# A minibinder against a phage protein from Enterobacterales

Our target is a phage protein from Enterobacterales, or possibly one domain of it: MKNNNLNICDVISAATYSRQLNALLQNIFINGAEGCEKDNELLGLAYDIAGKVCIFMDKLEKENNK

Our starting design is a minibinder of 82 residues: SRAAIRQHKRLRKVAVKLRDMFKRIREEDEDEEIAEEAKEFEKDLDIMIEALDIRIAALKKGANPASPATLKRLAELKAMLN

Co-folded model of the target and the binder:
């Protein structure tokens, strides 16, 4: 953990938020939320971004645990 | 519907919190590699927030979010992610 201005709790919180984002998007895809198409490309874009964020936050979280 | 609007607003709120975290990392972290990655994710989350705003507006109007104008903007947003 070198000169990082973020404490480990903030990194864990951000990783938790990214997992929450993924869970909310998955729920919308499975249930087809009222007024939404299951295969909405806009929600697919959001899901792809959320996945990339989760991968990065998992990496950052692991590095801070060393 | 009102429930769908609320769900998308909740997504937007989480995305904004994450975008703000990446902004702080970009501005405050002395590790240039980490700051550069945070800059790219800040950009990606700004794109996600715009996409959610488009969808929320369509839901409020009861409009079909698959309109030709919306699909064109979505394609532009997808290109910006590359």
């Amino acid at each position: 953990m070198k000169n990082n201005n973020l404490n480990i709790c903030d990194v864990i919180s951000a990783a938790t938020y990214s997992r929450q984002l993924n869970a909310l998007l998955q729920n919308i895809f499975i249930n087809g939320a009222e007024g939404c198409e299951k295969d909405n490309e806009l929600l697919g874009l959001a899901y792809d971004i959320a996945g990339k964020v989760c991968i990065f936050m998992d990496k950052l979280e692991k590095e801070n645990n060393k | 519907s009102r429930a769908a609007i609320r769900q998308h607003k909740r997504l937007r709120k989480v995305a904004v919190k994450l975008r703000d975290m990446f902004k702080r990392i970009r501005e405050e972290d002395e590790d240039e590699e980490i700051a550069e990655e945070a800059k790219e994710f800040e950009k990606d989350l700004d794109i996600m927030i715009e996409a959610l705003d488009i969808r929320i507006a369509a839901l409020k109007k009861g409009a079909n979010p698959a309109s030709p104008a919306t699909l064109k903007r979505l394609a532009e947003l997808k290109a910006m992610l590359n």

Every structure and binding outcome here comes from a computed prediction of the interface, not from a measurement.

## The site

The target presents a largely hydrophobic helical surface. Binder helix 1 lies along target Ala14, Tyr17, Leu21, Leu24 and Ile28. Binder helix 2 covers target Leu42, Ala46, Ile49, Val53 and Phe56, while helix 3 reaches target Leu45. Around the edges, target Glu41, Lys52 and Lys59 form salt bridges with the binder, and the target's loops offer Leu6 at one end and Glu34 at the other.

Each round makes one or more replacements in the binder and compares the result with the running best, initially the starting design.

## The rim and the helical faces

We begin with p.Leu59Ala. The model says this leaves the interface about as strong as before. Binder Leu59, on helix 2, only grazes target Gly35, so shortening it presumably gives up little. A contact also appears between binder Glu30 and target Asn4, but the replacement is not kept.

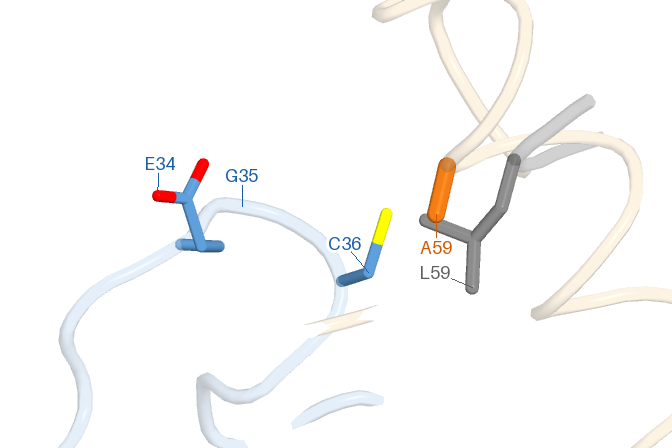
Here is p.Leu59Ala, with the old side chain in gray, the new one in orange, and target Glu34, Gly35 and Cys36 in blue. Each close-up shows one of several predicted models, with close polar atoms joined by dashes; the discussion ignores those that don't recur across predictions.

Round 2 combines p.Ala4His, p.Val14Ile, p.Arg55Phe and p.Leu77Gly. In the prediction, the set appears to compromise binding, and it is dropped. Beforehand, binder Ala4 meets target Glu34, Val14 meets target Tyr17 and Leu21, and Arg55 meets target Leu42 and Leu43. Binder Leu77 has no steady partner, though glycine could destabilize its helix. The variant has no reliable pose, so the cause stays open.

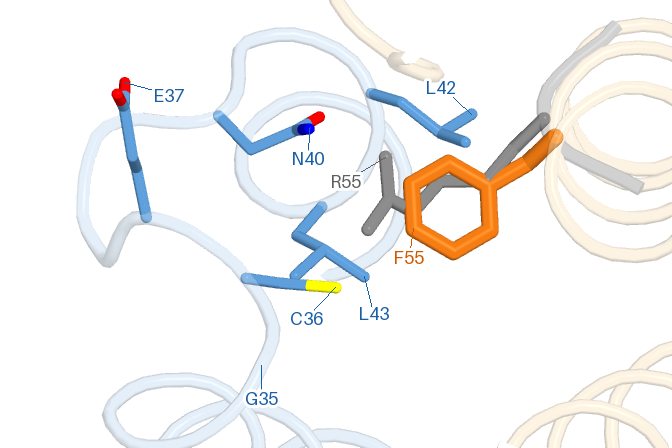
We see p.Arg55Phe with target Asn40, Leu42 and Leu43.

With p.Ser1Thr in round 3, the modelled complex seems about as tightly bound. The hydrogen bond from the binder's first residue to target Glu34 fades to a light touch, suggesting that this terminal bond matters little. Serine stays.

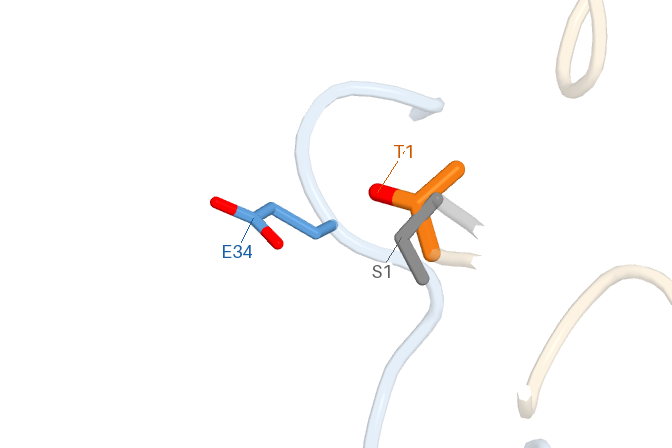
This is p.Ser1Thr beside target Glu34.

Round 4 brings p.Gln7Met, p.Ile47Ala, p.Met48Trp and p.Arg55His. Predicted binding afterwards is weaker, and none is kept. Binder Met48 normally sits among target Leu21, Ala46 and Ile49, where tryptophan may be too bulky. But the other replacements alter residues facing target Ile28, Leu45 and Leu42, and we have no dependable structure to separate their effects.

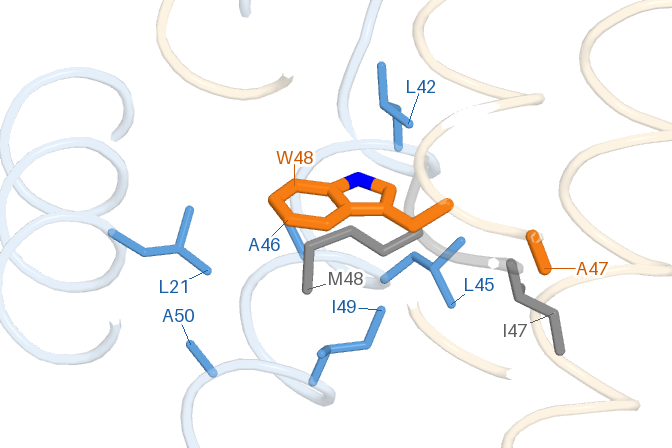
Both p.Met48Trp and p.Ile47Ala appear with target Leu21, Leu45, Ala46 and Ile49.

For round 5's p.Asp29Phe variant, computed binding probably persists unchanged. The binder's loop aspartate hardly reaches target Asn4, whereas phenylalanine rests against target Leu6 and Leu60. That sensible hydrophobic pairing brings no clear benefit, and the running best stands.

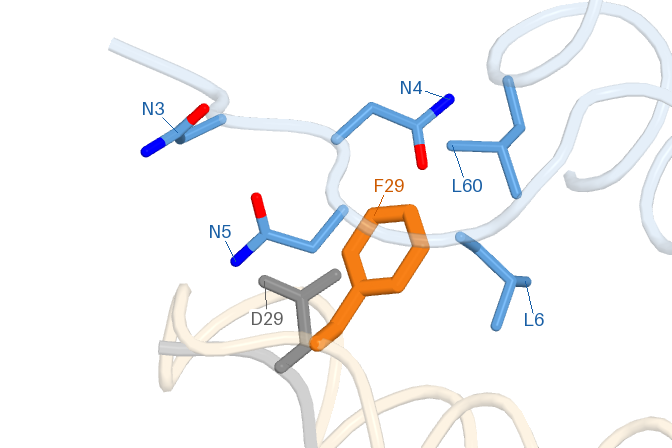
Here p.Asp29Phe is drawn with target Asn4, Leu6 and Leu60.

Round 6 tries p.His8Arg, p.Arg10Lys, p.Leu45Lys and p.Leu59Phe. The model says they weaken the interface, so they are discarded. Of the original binder residues, only Arg10, against target Leu24, makes more than a glancing contact. Lysine at binder position 45 might bring a charge too near hydrophobic target Ile49, but the variant cannot be placed with confidence.

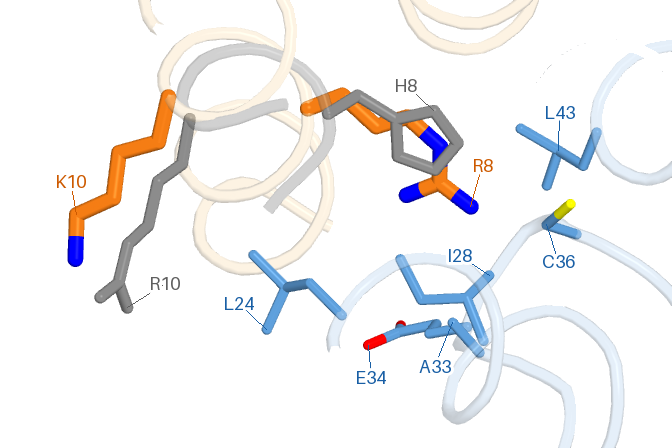
We see p.His8Arg and p.Arg10Lys with target Leu24, Cys36 and Leu43.

Round 7 pairs p.Met48Ile with p.Lys78Ser. By the calculation, the pair appears to compromise binding, and we leave it behind. Serine cannot reproduce binder Lys78's salt bridge to target Glu41, and branched isoleucine may fit poorly by target Ala46 and Ile49. With no trustworthy pose, either explanation is possible.

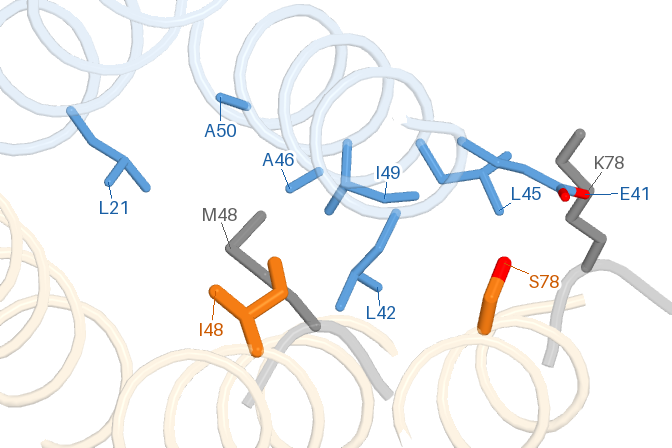
This view shows p.Met48Ile and p.Lys78Ser with target Leu21, Glu41, Ala46 and Ile49.

## The polar edge near target Lys52

With round 8's p.Arg10Leu, p.Glu28Asp, p.Glu37Asp and p.Asp44Asn, the predicted complex seems more loosely bound, and the set is dropped. Originally, binder Arg10 touches target Leu24, Glu28 makes a backbone hydrogen bond to target Asn5, and Glu37 and Asp44 pair with target Lys59 and Lys52, respectively. Shortening or neutralizing those acids could disturb the salt bridges, though the new geometry is uncertain.

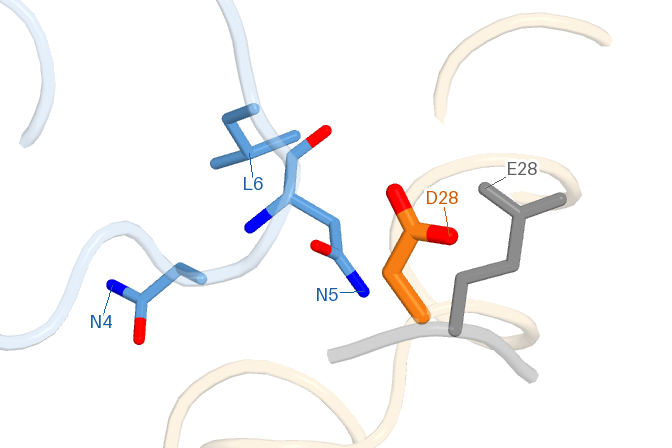
Here is p.Glu28Asp beside target Asn4, Asn5 and Leu6.

For round 9's p.Asp44Val variant, modelled binding probably deteriorates. Binder Asp44 leans on target Ile49 and pairs with target Lys52. No reliable pose emerges, but valine has no charge to offer that lysine, so losing the salt bridge is a plausible cause. Aspartate stays.

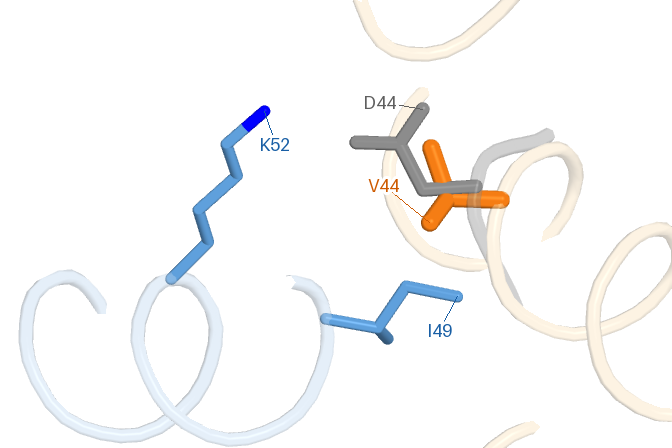
We see p.Asp44Val with target Ile49 and Lys52.

## The hydrophobic core

Round 10 makes p.Met21Phe, on helix 1. The model says this strengthens the interface. Methionine lies against target Leu6, Asp10 and Ala14; phenylalanine meets target Val11, Ala14, Met57 and Leu60. The ring seems to fill a hydrophobic space between the target's helices. Although binder Ser1 loses its hydrogen bond, this becomes the running best.

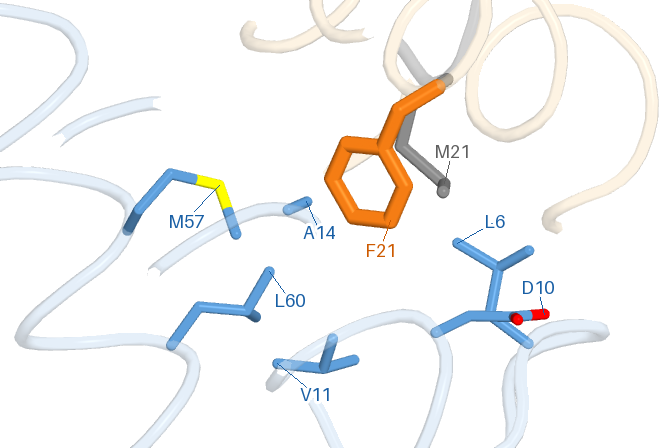
This is p.Met21Phe among target Val11, Ala14, Met57 and Leu60.

Round 11 combines p.Lys17Ile, p.Met48Ala, p.Asn64Ser and p.Lys78Arg. Together they appear to boost predicted binding, and all carry forward. Binder Ile17 keeps the contact with target Tyr17, and Ser64 has no steady target partner. Binder Ala48 retains target Ala46 and Ile49 but releases Leu21. Binder Arg78 switches the salt bridge from target Glu41 to Asp48 and lies along target Leu45.

Nearby, binder Leu45 gains target Val53, and binder Ile47 gains target Leu45 and Ile49. Perhaps the small alanine lets helix 2 settle closer, but no replacement can claim the credit alone.

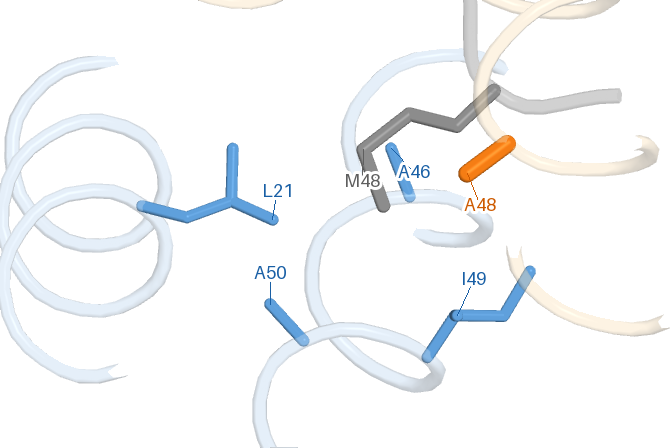
Here p.Met48Ala appears with target Leu21, Ala46 and Ile49.

With p.Ile25Phe and p.Glu37Trp in round 12, the modelled complex seems about as tightly bound. Binder position 25 extends its reach from target Leu6 to Asp10, Val11 and Ala14, while position 37 adds target Leu6 and Leu60 to Phe56. However, binder Phe21 loses target Met57, and binder Phe22 loses target Phe56. The new rings may simply redistribute the packing. Neither is kept.

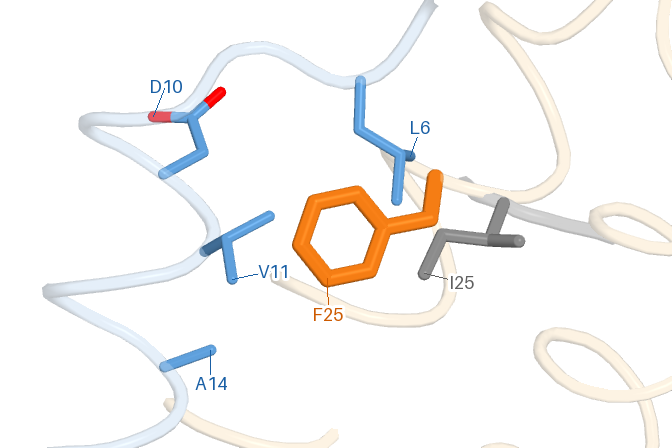
We see p.Ile25Phe with target Leu6, Asp10, Val11 and Ala14.

Round 13 brings p.Arg10Asp, p.Glu37Leu, p.Ile47Thr and p.Ala48Phe. Predicted binding afterwards is far weaker, so the running best stands. Phenylalanine may overfill alanine's place against target Ala46 and Ile49, and threonine offers less hydrophobic surface to target Leu45 and Ile49. These are inferences: there is no credible pose, and the residues facing target Leu24 and Phe56 change too.

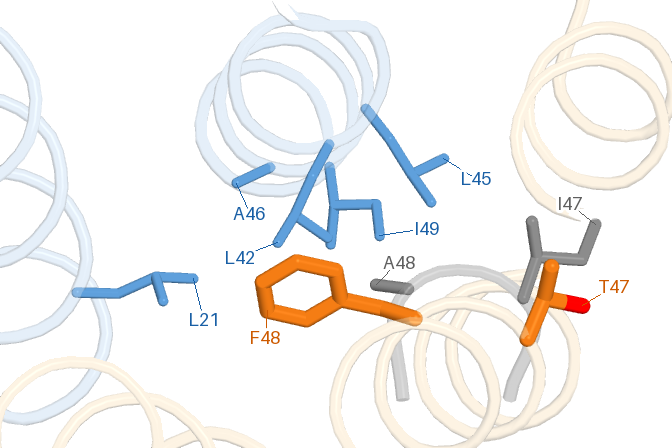
Both p.Ala48Phe and p.Ile47Thr are drawn with target Leu21, Leu45, Ala46 and Ile49.

## The target's loops and the helices between them

For round 14's variant, p.Gln7Arg with p.Arg55Glu, computed binding probably improves. Binder Arg7 keeps the contact with target Ile28 and adds a hydrogen bond to the backbone of target Glu34. Where binder Arg55 rests on target Asn40 and Leu42, glutamate hydrogen-bonds to that asparagine and touches target Leu42 and Leu43. Either polar tip might help secure the target's loop, and both carry forward.

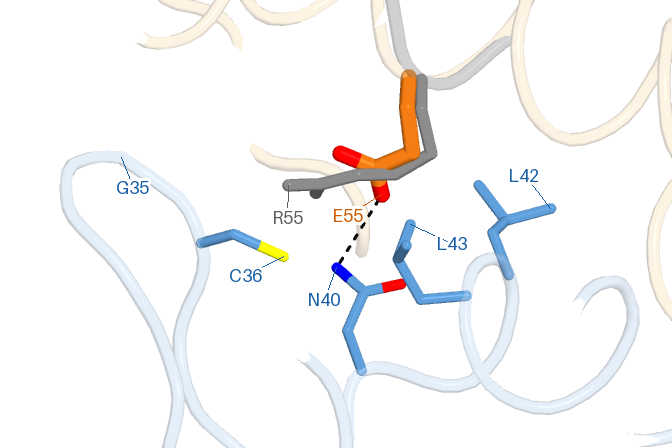
This is p.Arg55Glu beside target Asn40, Leu42 and Leu43.

Round 15 tries p.Ile34Leu, p.Leu59Val, p.Pro65Lys and p.Ala66Pro. The model says they strengthen the interface, and all join the running best. Their own contacts hardly explain why: binder Leu34 now brushes target Leu6, Phe56 and Leu60, position 59 still grazes target Gly35, and the new loop residues have no steady partners.

The effect may be indirect. Binder Ala4, His8 and Leu52 gain target Gly35, Leu43 and Ala46, respectively, although binder Glu55 and Leu74 each give up some packing.

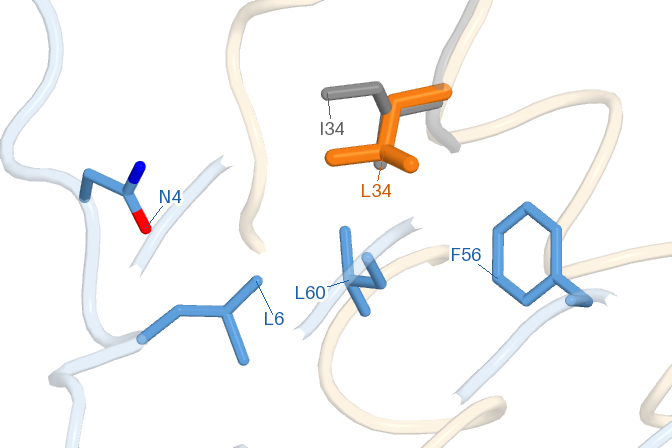
Here is p.Ile34Leu with target Leu6, Phe56 and Leu60.

Round 16 combines p.Ala4Ser, p.Val14Thr, p.Leu34Gln and p.Leu45Pro. In the prediction, they appear to compromise binding severely, and they are dropped. Binder position 4 loses target Gly35, position 14 loses target Tyr17 and Leu21, and position 45 loses target Ile49 and Val53. Binder Gln34 only skims target Leu6. Proline may disrupt helix 2, and the added polarity probably suits this surface poorly.

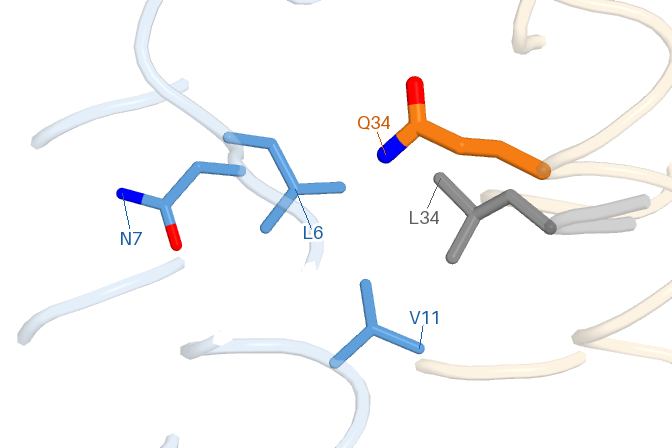
With the old binder laid onto the new pose, p.Leu34Gln appears beside target Leu6, Asn7 and Val11.

With p.Asp44Glu in round 17, the predicted complex seems about as tightly bound. Glutamate preserves the salt bridge to target Lys52 and adds contact with target Ile49. Recall the valine: together, these results suggest that charge matters more here than length. Aspartate remains.

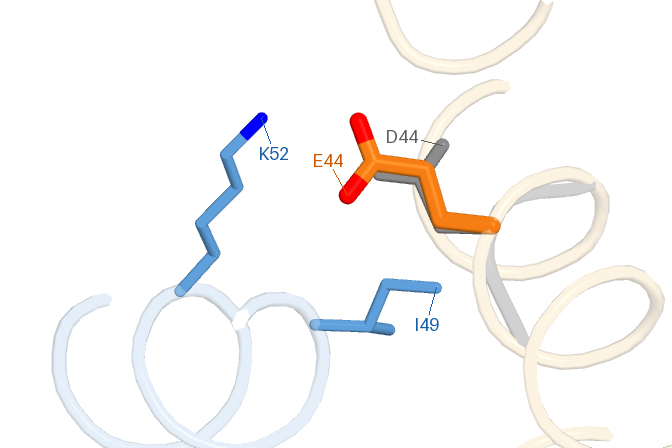
We see p.Asp44Glu with target Ile49 and Lys52.

In round 18, modelled binding after p.Ala15Lys is far weaker. The binder's alanine just reaches target Leu21; lysine presses against target Leu21 and Ala46 and hydrogen-bonds to the latter's backbone. Binder Leu74 regains target Leu42, but binder His8, Ile47 and Ala51 lose contacts. Burying a long, charged side chain likely costs more than its hydrogen bond repays. Alanine stays.

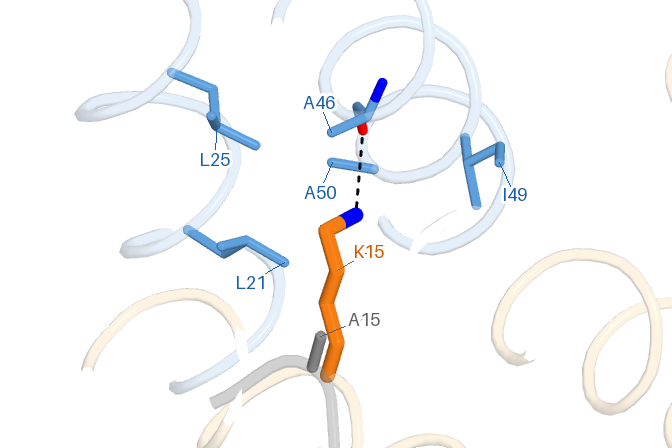
This is p.Ala15Lys among target Leu21, Leu25, Ala46 and Ile49.

For round 19's p.Arg7Met variant, predicted binding probably persists unchanged. Methionine keeps target Ile28 and trades the hydrogen bond to target Glu34 for contact with target Ala33, while binder Ala51 loses target Leu42. The hydrogen bond therefore looks replaceable, though arginine is retained.

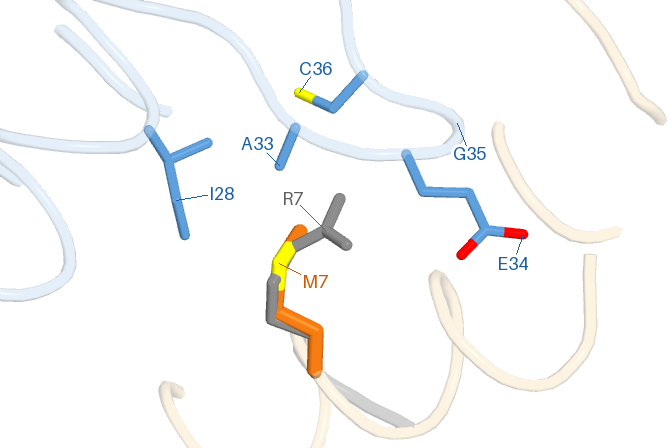
Here p.Arg7Met is drawn with target Ile28, Ala33 and Glu34.

## The whole interface

The best design overall is the one from round 15: SRAAIRRHKRLRKVAVILRDFFKRIREEDEDEELAEEAKEFEKDLDIAIEALDIEIAAVKKGASKPSPATLKRLAELRAMLN

It carries p.Gln7Arg, p.Lys17Ile, p.Met21Phe, p.Ile34Leu, p.Met48Ala, p.Arg55Glu, p.Leu59Val, p.Asn64Ser, p.Pro65Lys, p.Ala66Pro and p.Lys78Arg. Its interface is confidently modelled, and its predicted binding is far better than the starting design's.

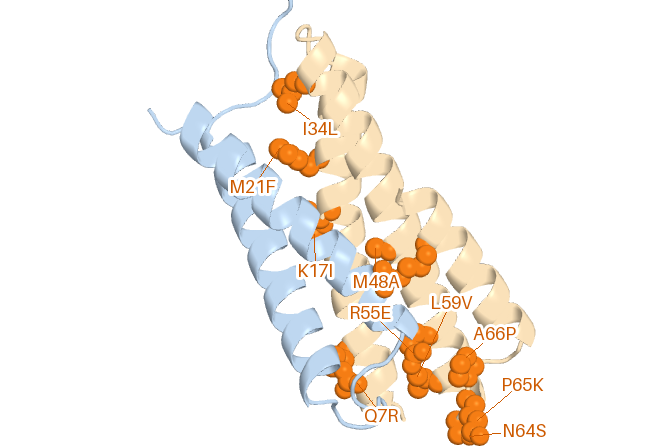
The whole final complex shows the target in pale blue and the binder in pale orange, with side chains that differ from the start as orange spheres.

So what does this target want? The predictions favor a continuous hydrophobic face: binder Leu11, Val14, Ile17 and Leu18 around target Tyr17 and Leu21, and binder Phe22, Phe41, Leu45 and Ile47 along target Ile49, Val53 and Phe56. Phenylalanine at binder position 21, spanning the target's helices, is the only gain shown in isolation.

At the edges, they favor an acid at binder position 44 for target Lys52, and accept either arginine or methionine at position 7. Binder Glu55 by target Asn40 and binder Arg78 by target Asp48 look useful, though each arrives with other replacements.

Finally, the predictions favor keeping binder positions 15 and 48 small, with the evidence for 48 coming only from combinations. They argue against buried charge, polar replacements on the hydrophobic face and proline within helix 2, and they give no clear reward for extra aromatic rings at the rim near target Leu6.